Q: How does a small helical protein grip a surface where greasy side chains lie among charges of both signs? The target is a nitroreductase family protein from an unclassified Spiroplasma, and the binder is an 89-residue minibinder.

Target sequence: MNKFDILKEILLARHSWREYDPQKINEQDINEILEVARHSPSAFGSEPWHLIVVSNNKVKQELHPLIWKQKQVLNASHLFLILTNKKNAFTKNSAFLRLRYQTRYQNSDEKFEQLQNKLINYLKKYINDPEEWAKRQAYILLENIILCAFAKGIGTSPMEGFDGADIINYLETNKYIAPNEYNLAVVLTAGYLPKNKELPIKPQSLTYEQLVTKIE

Starting binder: SEAKKRELERLLTDFRAYLRKNFGKDGDKYVQLVDSLLKALRDAESEEEIKSVAAFLQLVIRAVIREAKRRGMSTEEIEAFLEAARALS

A: It has to cover nonpolar surface while offering partners to the polar groups it takes out of water. All structures and binding effects discussed here are inferred by computation, not measured.

Q: What does R86Q do, in the binder's fourth helix?

A: Predicted affinity rises, and this mutant becomes the incumbent, the design on which further mutations are made. Arg86 lies against target Lys175 and hydrogen-bonds to its backbone. Gln86 keeps the packing, though in this model it lacks the bond. Removing a positive charge beside a lysine may account for the gain.

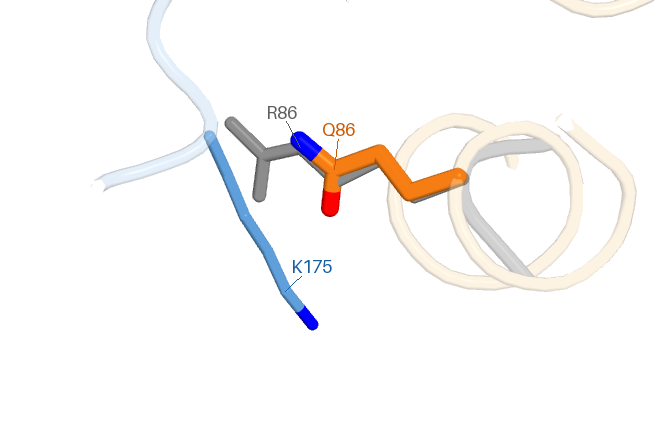
R86Q beside target Lys175, with the old side chain in gray, the new one in orange and the target in blue. These views use one predicted model apiece and draw its polar contacts as dashes; the description keeps to bonds found in a majority of the models.

Q: And Q32M, in the second helix?

A: Predicted affinity is essentially unchanged, so the incumbent keeps Gln32. The glutamine only grazes target Thr103, whereas methionine rests against it. That closer contact, apparently at the edge of the interface, brings no evident benefit.

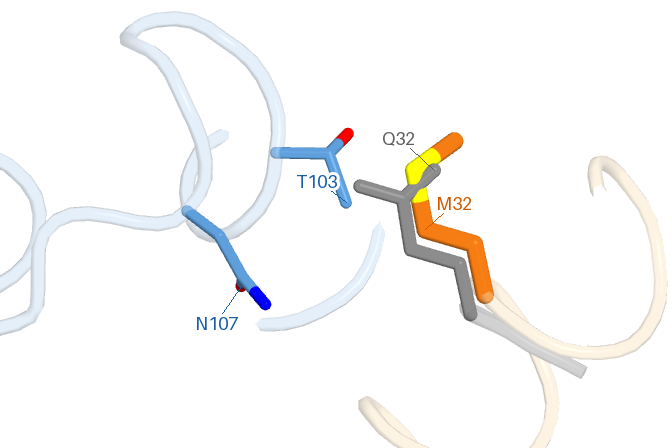
Q32M with target Thr103 and Asn107.

Q: What about L12Q, in the first helix?

A: It scores far below the incumbent and is dropped. Leu12 has no lasting contact with the target, and the mutant cannot be placed reliably, so contacts do not explain the loss. Perhaps the leucine helps hold the binder's helices together, a job that polar glutamine does poorly.

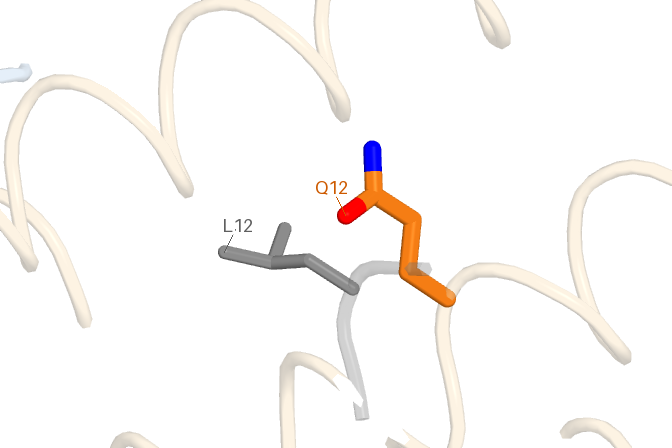
L12Q laid onto the earlier design's pose, with no target residue near enough to draw.

Q: How does R62V, in the third helix, fare?

A: Predicted affinity falls sharply, and Arg62 stays. The arginine hydrogen-bonds to the backbone of target Lys175, while the short, nonpolar valine finds no steady partner. Binder Leu33 gains contact with target Thr103, but binder Ser36 leaves target Arg98 and Gln102, and binder Gln86 leaves Lys175. This suggests that Arg62 helps seat the whole binder.

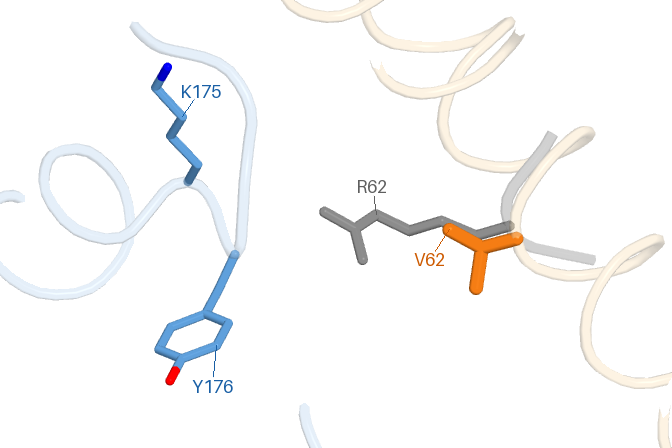
R62V with target Lys175 and Tyr176.

Q: What happens with F56H, in the same helix?

A: The predicted effect is positive, and His56 joins Gln86 in the incumbent. Both rings lie against target Ala95, Phe96 and Leu99, so the contacts alone do not separate them. A smaller, more polar side chain may better suit a nonpolar patch with charged neighbours.

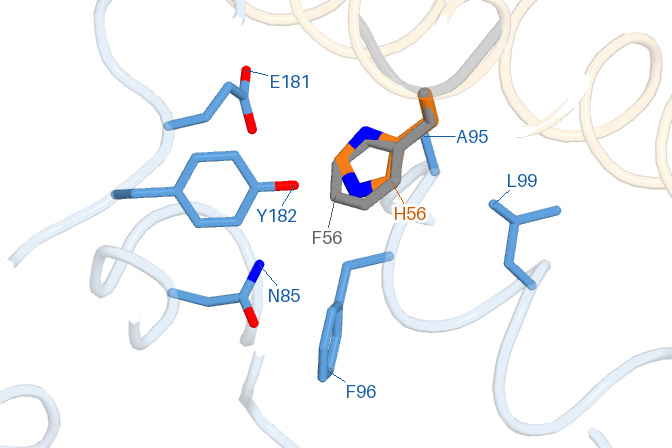
F56H among target Ala95, Phe96, Leu99 and nearby residues.

Q: And L59A, about a turn further along?

A: Predicted affinity decreases greatly, so Leu59 is retained. The leucine leans on target His50, and alanine makes no persistent contact in its place. Trimming the side chain to a methyl group probably leaves a gap, either at the interface or within the binder.

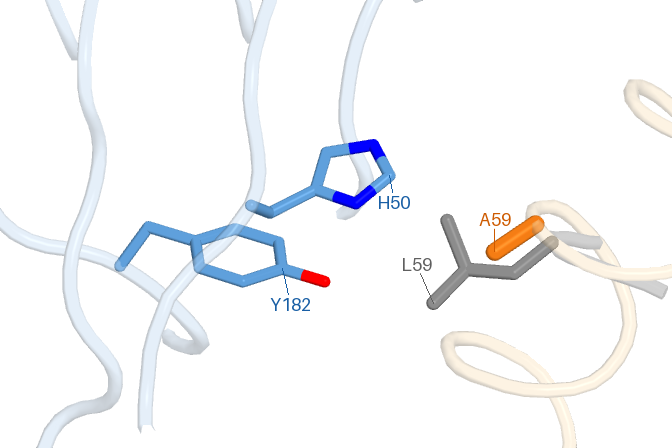
L59A with target His50 and Tyr182.

Q: What do Q32F, A55G and L59V do together?

A: This mutant scores far below the incumbent, and none of its mutations is kept. Phe32 reaches target Thr103 and Gln106, and Val59 still meets target His50. Gly55 gives up alanine's contact with target Glu181 and only brushes target Ala178. Contacts along the binder's second helix also shift, with Leu33 and Ser36 engaging target Thr103 and Leu37 leaving target Ala95. Glycine and valine both favor helices less than the residues they replace, which could unsettle the third helix, but no single mutation can be blamed.

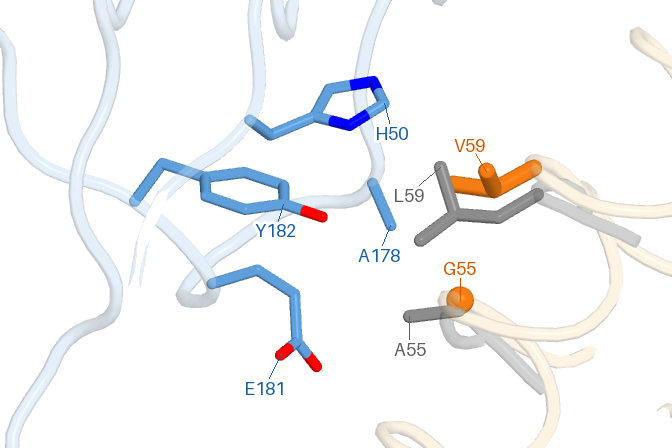
L59V and A55G with target His50, Ala178, Glu181 and Tyr182.

Q: How about L33Q, S36A and H56E together?

A: Predicted affinity increases, and all three pass into the incumbent. Gln33 keeps the contact with target Leu99, as Ala36 does with target Arg98 and Gln102. Glu56 still covers target Ala95, Phe96 and Leu99, and adds a salt bridge to target Arg100, although it also sits near the like charge of target Glu181. Binder Val53 now meets Ala95, while binder Leu37 loses Leu99. The bridge or alanine's preference for helices could help, but their contributions are not separated.

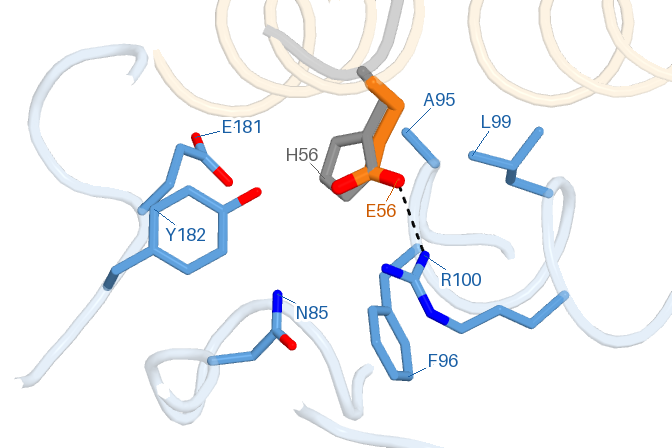
H56E with target Ala95, Phe96, Leu99, Arg100 and Glu181 among its neighbours.

Q: What does E56T do?

A: It scores about level with the incumbent, which keeps Glu56. Threonine touches target Ala95 and Leu99 but loses Phe96 and the bridge to Arg100. It also avoids the like charge of target Glu181, so the losses and that relief may cancel. The salt bridge appears dispensable.

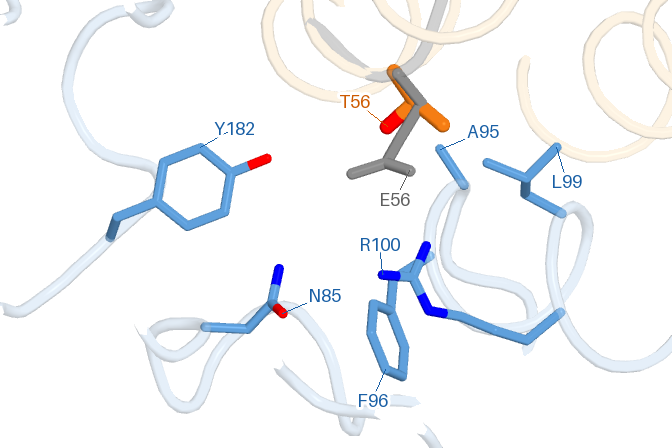
E56T near target Ala95, Phe96, Leu99 and Arg100.

Q: And the combination of L37M, D43N and E56W?

A: The predicted effect is strongly negative, and the incumbent stands. Before the change, Leu37 touches target Ala95, Asp43 rests on target Asn93 and pairs with target Arg98, and Glu56 pairs with target Arg100. The mutant has no trustworthy bound arrangement to compare. Removing the acids or inserting a bulky tryptophan could be responsible, but the cause is unresolved.

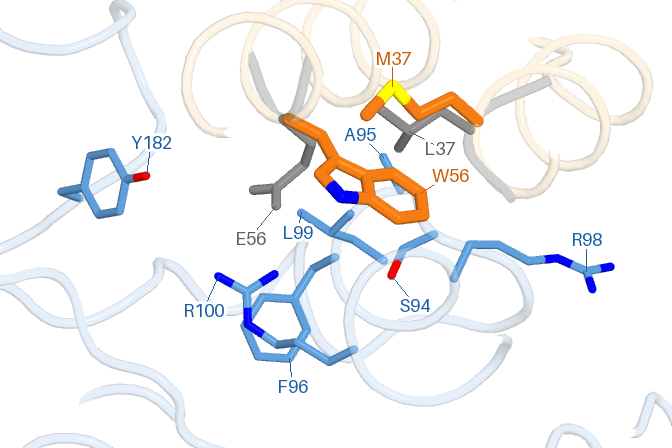
E56W and L37M laid onto the earlier design's pose, near target Ala95, Phe96, Arg98, Leu99 and Arg100.

Q: What about E56R alone?

A: Predicted affinity falls steeply, so Glu56 remains. Again the binder's placement is too uncertain for new contacts to be read. A long, positive side chain replaces the partner of target Arg100, making repulsion and crowding plausible explanations. Losing the bridge seems insufficient, since threonine manages without it.

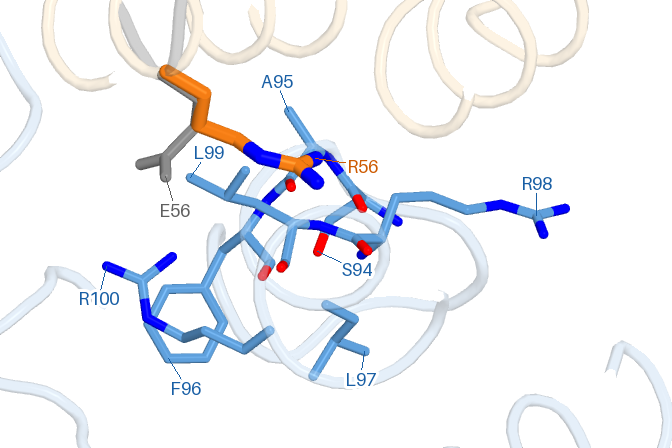
E56R laid onto the earlier design's pose, beside target residues Ser94 through Arg100.

Q: How do L37A, E56Q and Q86V fare together?

A: They bring a large decrease in predicted affinity and are discarded. Ala37 no longer reaches target Ala95. Gln56 holds on to target Ala95 and Leu99 but loses Phe96 and the Arg100 bridge. Val86 still lies against target Lys175 but cannot make the hydrogen bond to its backbone that Gln86 shows in the current incumbent. Any of these losses might matter, or they may add up.

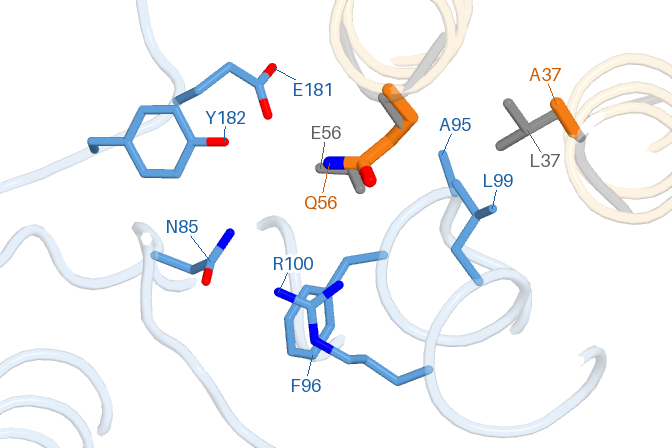
E56Q and L37A near target Ala95, Phe96, Leu99 and Arg100.

Q: What follows from Q33E, S52G and E56A?

A: The mutant scores below the incumbent and is set aside. Glu33 keeps the contact with target Leu99, and binder Leu37 regains it. However, Gly52 loses serine's hydrogen bond to target Glu181, and Ala56 only skims target Ala95 and Leu99, with no salt bridge. A looser fit along the third helix is a reasonable reading, though the mutations cannot be judged individually.

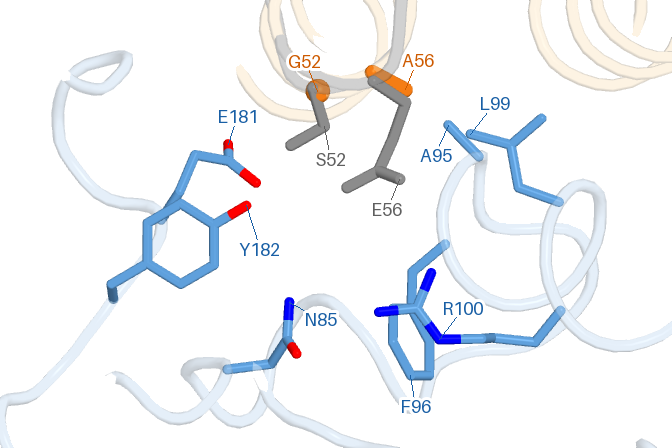
E56A and S52G near target Ala95, Leu99, Arg100 and Glu181.

Q: What does A55Q do?

A: Predicted affinity falls a long way, and Ala55 stays. Alanine simply rests against target Glu181. Glutamine keeps that contact, packs against target Ala178 and Tyr182, and hydrogen-bonds to both, in the case of Ala178 through the backbone. Binder Asp43 also gains a bond to target Asn93. Yet binder Arg62 loses its bond to target Lys175, and binder Gln86 loses its packing there. The larger side chain seems to win local contacts by displacing more valuable ones.

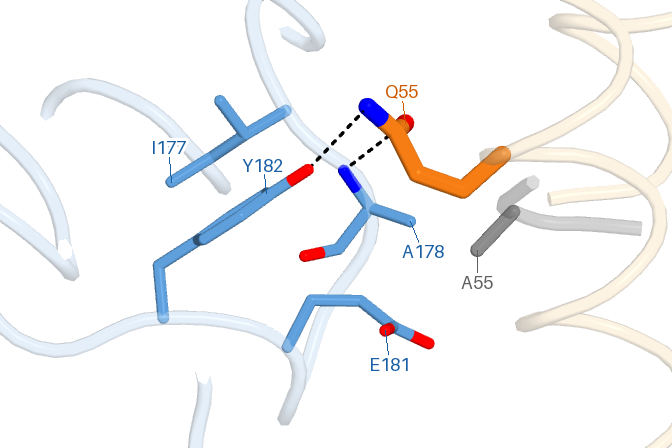
A55Q with target Ile177, Ala178, Glu181 and Tyr182.

Q: And E56P?

A: Its predicted effect is negative, leaving the incumbent in place. Proline touches target Ala95 and Leu99 but gives up Phe96 and Arg100, and binder Ser52 loses its hydrogen bond to target Glu181. Threonine makes the same direct contacts without penalty, so the likelier cause is proline's tendency to distort a helix.

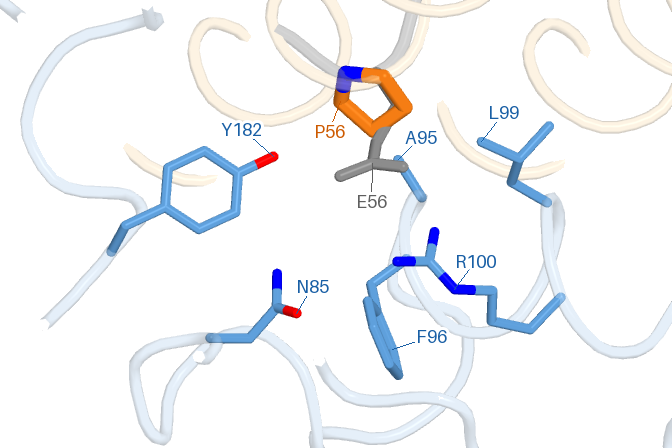
E56P near target Ala95, Phe96, Leu99 and Arg100.

Q: Which design comes out best overall?

A: The one carrying L33Q, S36A, F56E and R86Q relative to the start. It scores far above the starting binder, and its interface is predicted with confidence.

Final binder: SEAKKRELERLLTDFRAYLRKNFGKDGDKYVQQVDALLKALRDAESEEEIKSVAAELQLVIRAVIREAKRRGMSTEEIEAFLEAAQALS

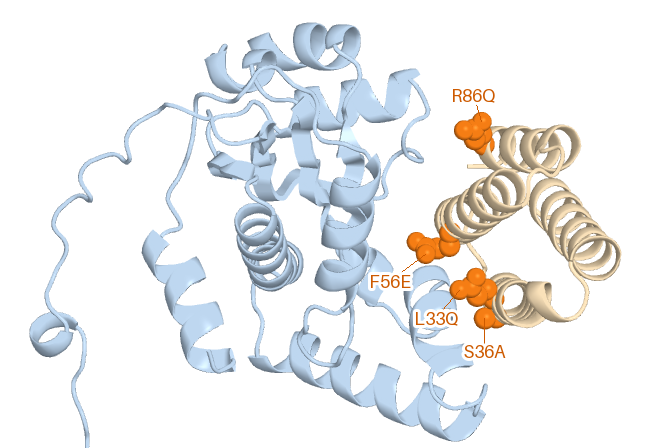
The whole final complex, with the target pale blue, the binder pale orange and side chains that differ from the start as orange spheres.

Q: So what does this target want from a binder?

A: The predictions favor snug packing on target Ala95, Phe96, Arg98 and Leu99, supplied by binder Gln33, Ala36, Leu37, Ala40, Val53 and Glu56. Around that patch, binder Asp43 pairs with target Arg98, binder Lys39 pairs with target Asp109, and binder Ser52 hydrogen-bonds to target Glu181.

At binder position 56 they favor a modestly sized polar side chain, glutamate or threonine, over arginine or proline. Near target Lys175 they favor arginine at binder position 62, reaching the backbone, but neutral glutamine over arginine at 86. They also favor a small alanine at 55 and leucine at 59, although the latter's contact with target His50 is not evident in the final model.

They disfavor making binder Leu12 polar and, less certainly, putting glycine into the third helix. Extra contacts are not rewarded for their own sake, especially when they come at the cost of the hold on target Lys175.